# Substitutions in a nanobody against holo-[acyl-carrier-protein] synthase

The target is holo-[acyl-carrier-protein] synthase from Actinomycetes: MLGIDFISVRRIERLCGREWYRRFWFTDAELERLRAMPDPGESCAAAVAMKEAVMKASGRGFRQGVRPTMVTLDWSTSGSPRASLGGRRFAITATHSDGYALAAALDLGGAR

The starting nanobody, numbered sequentially along its chain, is: QVQLQESGGGTVQPGGSLKLSCSAAPEVFEGFERTGWFRQAPGQEREFVAGIAWDDGSTYYADSVKGRFTISRDNAMNAVYLQMNSVKAEDTAVYYCAATLGSFYSDSASDFVYWGQGTQVTVSS

Predicted complex (target, then binder):
């Protein structure tokens, strides 16, 4: 299905400055990758929005033990962003304007 | 770390009123996308009571408490409240404050990730 998330970049950037918030959303490996990006705060906010969109598209939220660290974002530069959760694949995209970000995730069906 | 603290529990007569409070540190409270109250009677699963959204302040209630209980939020005090009016014997339970960082609507305990320790409400003559 389709999941959409709309966020204030400034609010989520501020929350991303807090360790308890980062650790809820990201693995250590993801946090290391985010710190290496040109704008780590904005990248963190975009990643939160994309993970939210994926969990909404899955239809489960946090039910059945689903947590944001189980959502894998493909940070590839190959042009077709993807995410996965529990063996399902998602097409993802995000854009931002005027201090807000919009993320979308489309469930591509069972990965195998 | 993230801690939620309930207060205000106690004994109340049928038809009476009681107000529960739930608070967290300011830096934690600002991150909650939804807060709510659940309750649990002995031998039963936690059941949803009421919830409130951060973004627009919208509230939602279980049918069993609708019209009698009111959830509210005070951002200056970093607190969420449950005003319980016209209480009944079946309202006797441990009441839990809960919060989530997910923005999706939910009345399921599984969607809430932070929980208080609970406060007892007993409705008795």

All structures and outcomes here are computed rather than measured, and real binding may differ.

Candidate 1 puts arginine in place of the binder's Leu101, a CDR3 residue resting against target Trp20, Tyr21 and Phe24. By the model's reckoning, it binds far more weakly than the starting design, which remains the running best. No reliable pose emerges, probably because this aromatic patch accommodates a buried charge poorly.

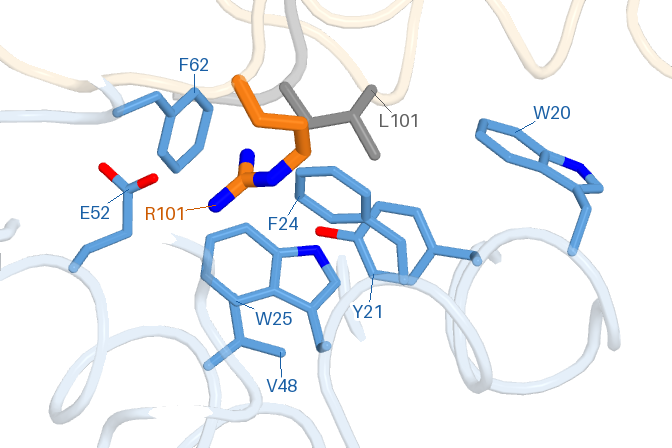
Arginine (orange) in place of Leu101 (gray), laid onto the earlier pose, with target residues (blue) including Trp20, Tyr21 and Phe24. Dashes in these pictures mark polar contacts in a single prediction; the text goes by what most predictions agree on, which may be fewer bonds.

Candidate 2 has tryptophan in place of CDR3's Asp111, which hydrogen-bonds to the backbone of target Phe62 and Arg63 and forms a salt bridge with Arg63. With this substitution, the predicted grip is worse. The tryptophan lies against target Met55, Gly59, Arg60 and Gly61, but that packing apparently cannot replace the polar bonds.

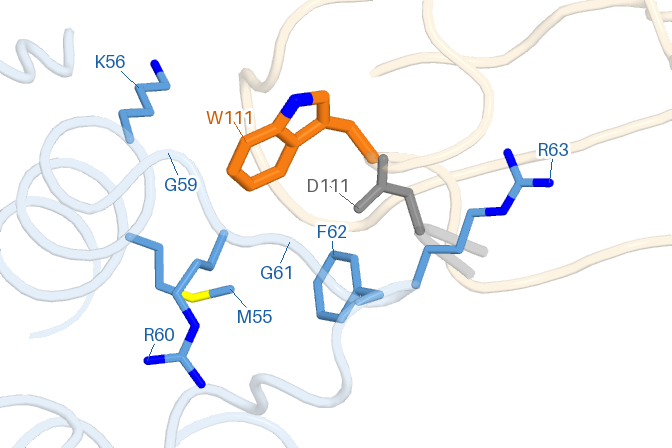
Tryptophan in place of Asp111, with target Met55, Phe62 and Arg63.

Candidate 3 has arginine in place of CDR2's Trp54, which leans on target Arg11. The substitution strengthens predicted binding and joins the running best. The new arginine also lies against Arg11, bringing like charges together, so the contacts do not explain the gain.

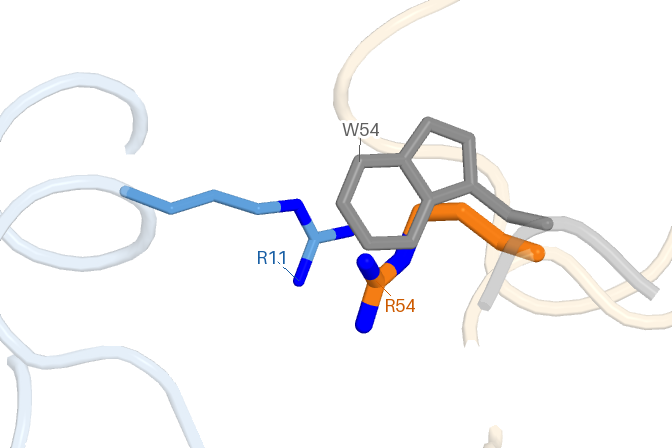
Arginine in place of Trp54, with target Arg11.

Candidate 4 has leucine in place of CDR3's Phe104, which touches target Lys56, Gly61 and Phe62. This seems to diminish modelled affinity. Leucine reaches only Lys56, binder Ser103 loses its hydrogen bond to target Asp5, and binder Asp111 loses its salt bridge. In this version of the loop, the smaller side chain may fill the site less well.

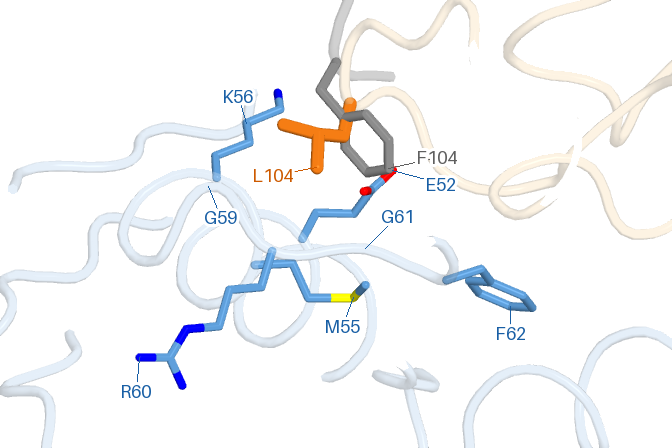
Leucine in place of Phe104, with target Lys56, Gly61 and Phe62.

Candidate 5 has tyrosine in place of both Phe32 and Leu101, alanine in place of Ser103 and glutamine in place of Ser110. On the target, Phe32 grazes Arg11, Leu101 covers the aromatic patch, Ser103 hydrogen-bonds to Asp5, Glu52 and Lys56, and Ser110 touches Arg63. The model rates this a far weaker binder than the running best. It finds no dependable pose; crowding at binder position 101 and the lost hydroxyl at 103 are both plausible causes.

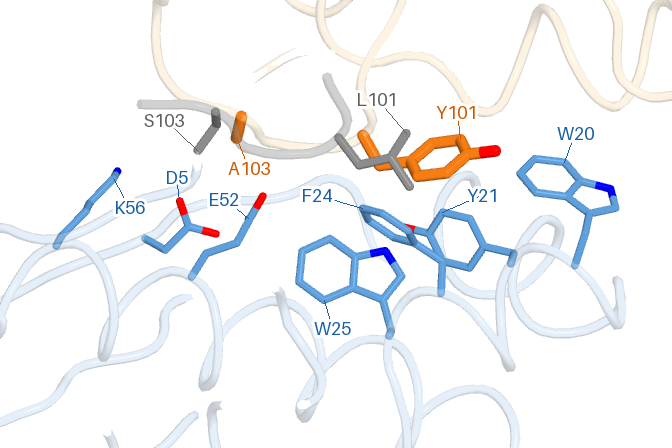
Tyrosine in place of Leu101 and alanine in place of Ser103, with target Trp20, Glu52 and Lys56.

Candidate 6 has tryptophan in place of Gly31, aspartate in place of Glu33, glutamate in place of Arg54 and leucine in place of Phe104. In CDR1, Gly31 skims target Arg11, Leu15 and Trp20, and Glu33 pairs with Arg11. Arg54 also touches Arg11, while Phe104 meets target Lys56, Gly61 and Phe62. With these substitutions, the computed grip is far worse. The binder's placement becomes uncertain, and no single change can be blamed.

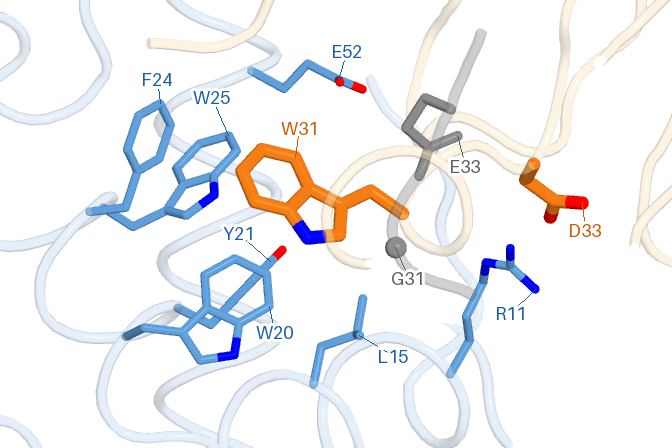
Tryptophan in place of Gly31 and aspartate in place of Glu33, with target Arg11, Leu15 and Trp20.

Candidate 7 has tryptophan in place of both Val28 and Glu33, and aspartate in place of Ser108. The old residues respectively touch target Trp20, pair with Arg11 and brush Arg63. The combination greatly weakens predicted binding. No convincing complex forms, perhaps because the large rings crowd CDR1 while removing a salt bridge.

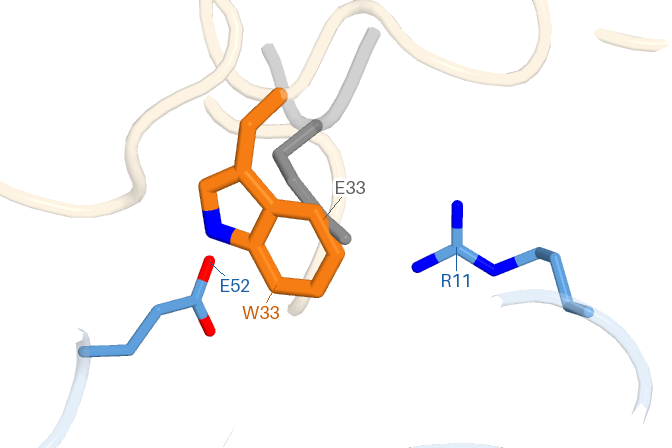
Tryptophan in place of Glu33, with target Arg11 and Glu52.

Candidate 8 has leucine in place of Asp111, the binder's polar link to target Phe62 and Arg63. This seems to lower computed affinity. Leucine only grazes target Val66, and binder Phe104 shifts toward target Phe24, Trp25 and Met55. As with tryptophan, the likely cost is the carboxylate, which accepts hydrogen bonds from backbone amides.

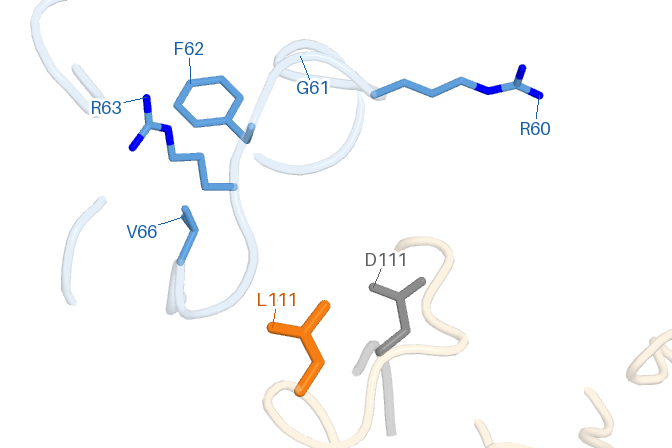
Leucine in place of Asp111, with target Phe62, Arg63 and Val66.

Candidate 9 has alanine in place of CDR3's Tyr114, which rests on target Trp20. By the model's reckoning, it is a much weaker binder than the running best. Alanine makes no lasting contact, and binder Ser110 leaves target Arg63, suggesting that the ring both covers Trp20 and supports the loop.

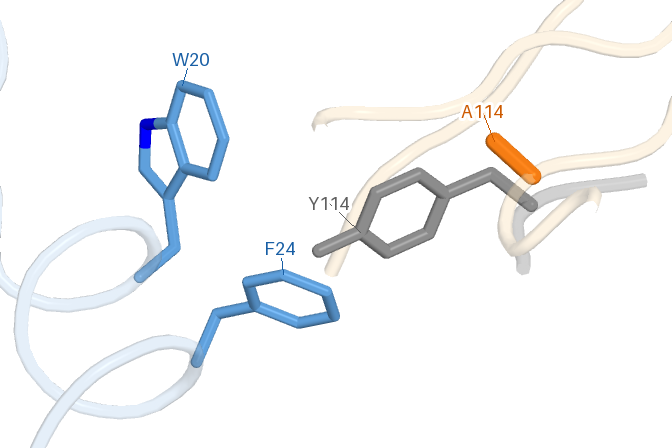
Alanine in place of Tyr114, with target Trp20 and Phe24.

Candidate 10 has proline in place of Gly31, glutamate in place of Asp111 and tryptophan in place of Tyr114. Gly31 and Tyr114 border target Trp20, while Asp111 holds target Phe62 and Arg63. With these changes, the expected grip is far worse. Proline meets target Leu15, Trp20 and Tyr21, and tryptophan meets Trp20 and Phe24, but glutamate finds no stable partner. Side-chain length may therefore matter alongside charge at 111, though that substitution is not isolated.

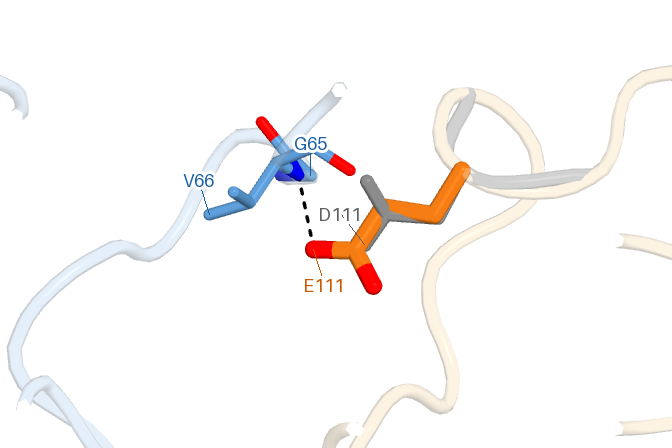
Glutamate in place of Asp111, the old binder laid onto the new pose, with target Gly65 and Val66.

Candidate 11 has threonine in place of Val28, lysine in place of both Glu33 and Arg54, and glutamine in place of Thr100. Val28 touches target Trp20, Glu33 and Arg54 meet target Arg11, and Thr100 skims target Phe62. The set sharply weakens modelled binding. No trustworthy pose results; reversing the charge of Glu33 beside Arg11 is one possible reason.

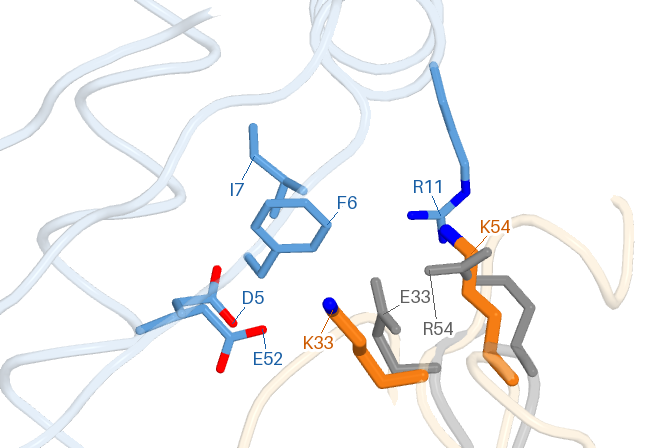
Lysine in place of Glu33 and Arg54, laid onto the earlier pose, with target Arg11 and Glu52.

Candidate 12 has methionine in place of Leu101, isoleucine in place of Phe104, tyrosine in place of Val113 and valine in place of Tyr114. Together, the old CDR3 residues cover target Trp20, Tyr21, Phe24, Lys56, Gly61 and Phe62. Predicted affinity seems to fall steeply. The model cannot settle on a pose, which suggests that shape matters here as well as hydrophobicity.

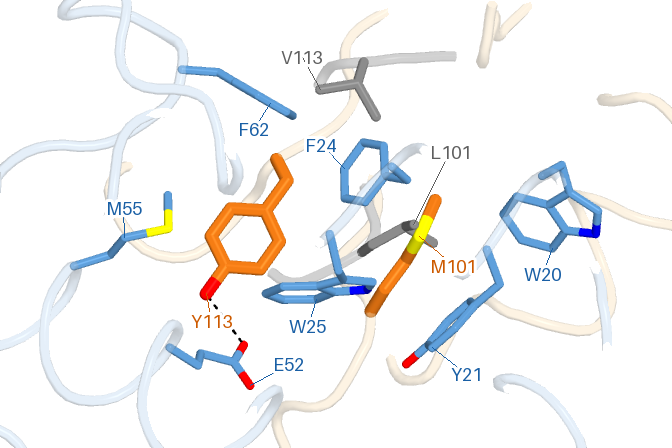
Methionine in place of Leu101 and tyrosine in place of Val113, with target Trp20, Phe24 and Phe62.

Candidate 13 has leucine in place of CDR3's Ser103, which hydrogen-bonds to target Asp5, Glu52 and Lys56. The model judges it a far weaker binder than the running best. No reliable pose remains, probably because a bulky nonpolar group cannot satisfy the charged cluster that a small hydroxyl fits.

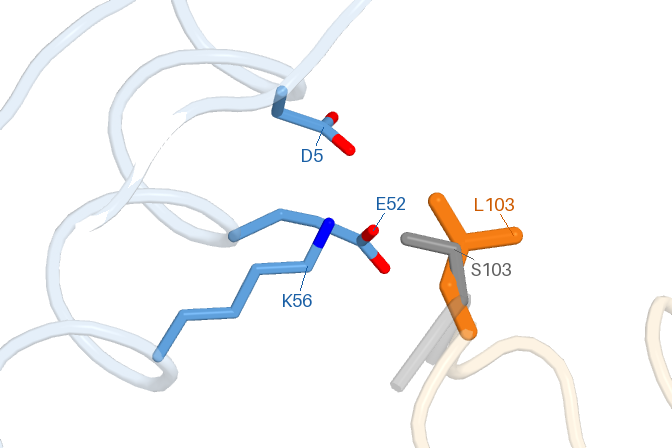
Leucine in place of Ser103, with target Asp5, Glu52 and Lys56.

Candidate 14 has threonine in place of Gly102, leucine in place of Phe104, proline in place of Tyr105 and aspartate in place of Val113, all in CDR3. Gly102 brushes target Glu52 and Phe62, Phe104 meets target Lys56, Gly61 and Phe62, Tyr105 has no regular partner, and Val113 touches target Phe24 and Phe62. With these substitutions, the predicted grip is better, and this becomes the running best. Thr102 meets target Phe24, Trp25, Met55 and Pro68, and Leu104 meets Met55, Lys56, Phe62 and Arg63. Binder Thr100, Thr102 and the Pro105 backbone hydrogen-bond to target Arg63, while Asp113 forms salt bridges with Arg63 and Arg67. Leucine at 104 was unfavorable alone, so its effect probably depends on its neighbors or is outweighed by them.

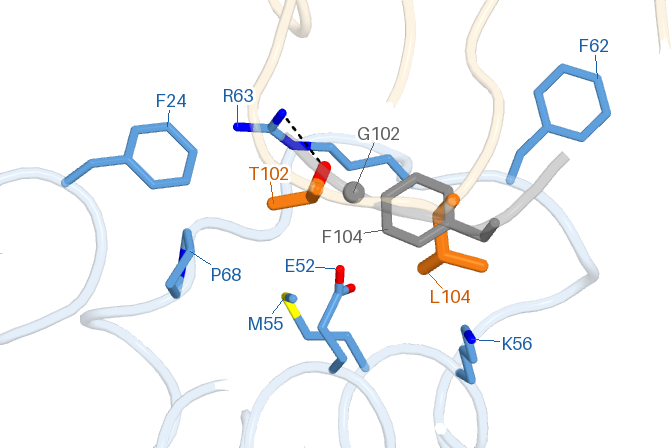
Leucine in place of Phe104 and threonine in place of Gly102, with target Phe24, Met55 and Arg63.

Candidate 15 has asparagine in place of CDR1's Thr35, which makes no persistent target contact. The substitution leaves predicted binding about as it is and is not kept. Asparagine finds no partner either, presumably because the position lies outside the interface.

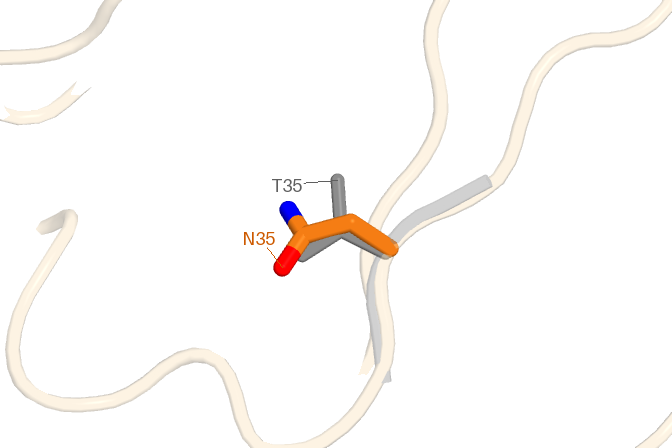
Asparagine in place of Thr35, with no target residue close enough to draw.

Candidate 16 has methionine in place of Leu101, isoleucine in place of Asp111 and valine in place of Tyr114. Leu101 covers the aromatic patch, Asp111 now bonds to target Arg63, Gln64 and Gly65, and Tyr114 only grazes target Trp20 and Phe24. The set seems to diminish computed affinity. Methionine keeps the patch contacts, but isoleucine and valine disengage and binder Thr100 loses its bond to Arg63, so lost polar bonds may contribute.

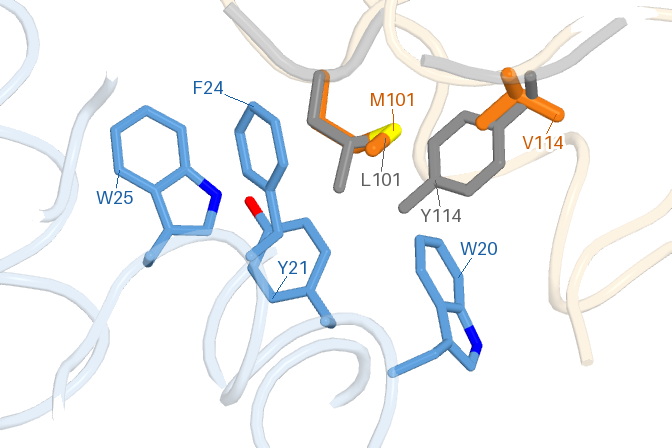
Methionine in place of Leu101 and valine in place of Tyr114, with target Trp20, Tyr21 and Phe24.

Candidate 17 has phenylalanine in place of Pro105, threonine in place of Asp107 and proline in place of Ala109. Pro105 and Asp107 touch target Phe62, Pro105 also bonds to target Arg63, and Ala109 has no lasting contact. By the model's reckoning, this is a stronger binder, and it becomes the running best. Phe105 keeps proline's contacts and adds a backbone hydrogen bond to target Gly61, plausibly through the amide hydrogen that proline lacks. Thr107 and Pro109 stay off the target but may shape the loop, so the credit cannot be assigned.

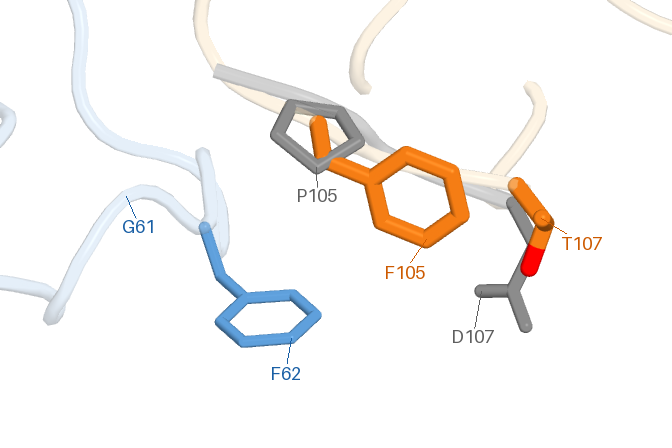
Phenylalanine in place of Pro105 and threonine in place of Asp107, with target Gly61 and Phe62.

Candidate 18 has isoleucine in place of Leu101, lysine in place of Thr102, and tyrosine in place of both Phe105 and Asp111. Leu101 and Thr102 cover the target's aromatic patch, while Phe105 and Asp111 hold its Gly61 to Gly65 loop. With these changes, the modelled grip is far worse. Isoleucine stays on the patch and lysine bonds to the backbone of target Val66, but neither tyrosine holds a contact. Releasing the loop is a likely cost.

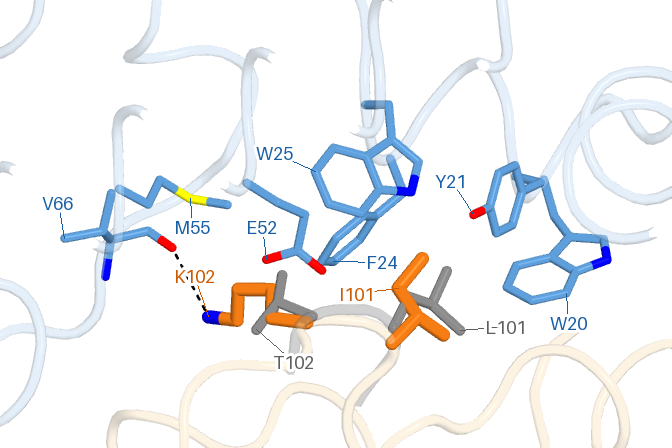
Lysine in place of Thr102 and isoleucine in place of Leu101, with target Phe24, Met55 and Val66.

The best design overall is candidate 17, which also inherits from candidates 3 and 14 and is predicted to bind far better than the start: QVQLQESGGGTVQPGGSLKLSCSAAPEVFEGFERTGWFRQAPGQEREFVAGIARDDGSTYYADSVKGRFTISRDNAMNAVYLQMNSVKAEDTAVYYCAATLTSLFSTSPSDFDYWGQGTQVTVSS

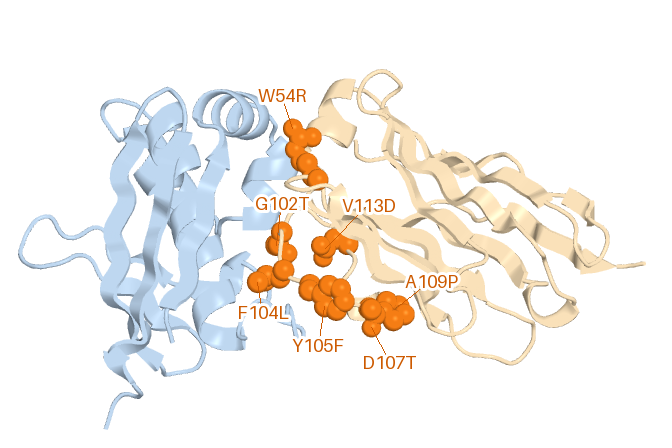
The final complex, with the target pale blue, the binder pale orange and side chains that differ from the start as orange spheres.

The predictions favor a binder whose CDR3 serves several kinds of target surface. The aromatic patch of Trp20, Tyr21, Phe24 and Trp25 suits an aliphatic residue such as binder Leu101, with compact Thr102 beside it. Target Glu52 and Lys56 suit the small hydroxyl of Ser103. The target loop from Gly61 to Arg67 suits hydrophobic Leu104 and Phe105, a free backbone amide at 105, a hydroxyl at 100, and aspartates at 111 and 113, although several of these arrived in groups. Outside CDR3, binder Glu30 and Glu33 pair with target Arg14 and Arg11 respectively, Val28 covers target Trp20, and arginine is favored over tryptophan at 54 for unclear reasons.

The predictions argue against arginine at binder position 101, nonpolar bulk at 103, replacing Asp111 and trimming Tyr114 to alanine. They also disfavor trading the polar bonds around target Arg63 for extra hydrophobic packing.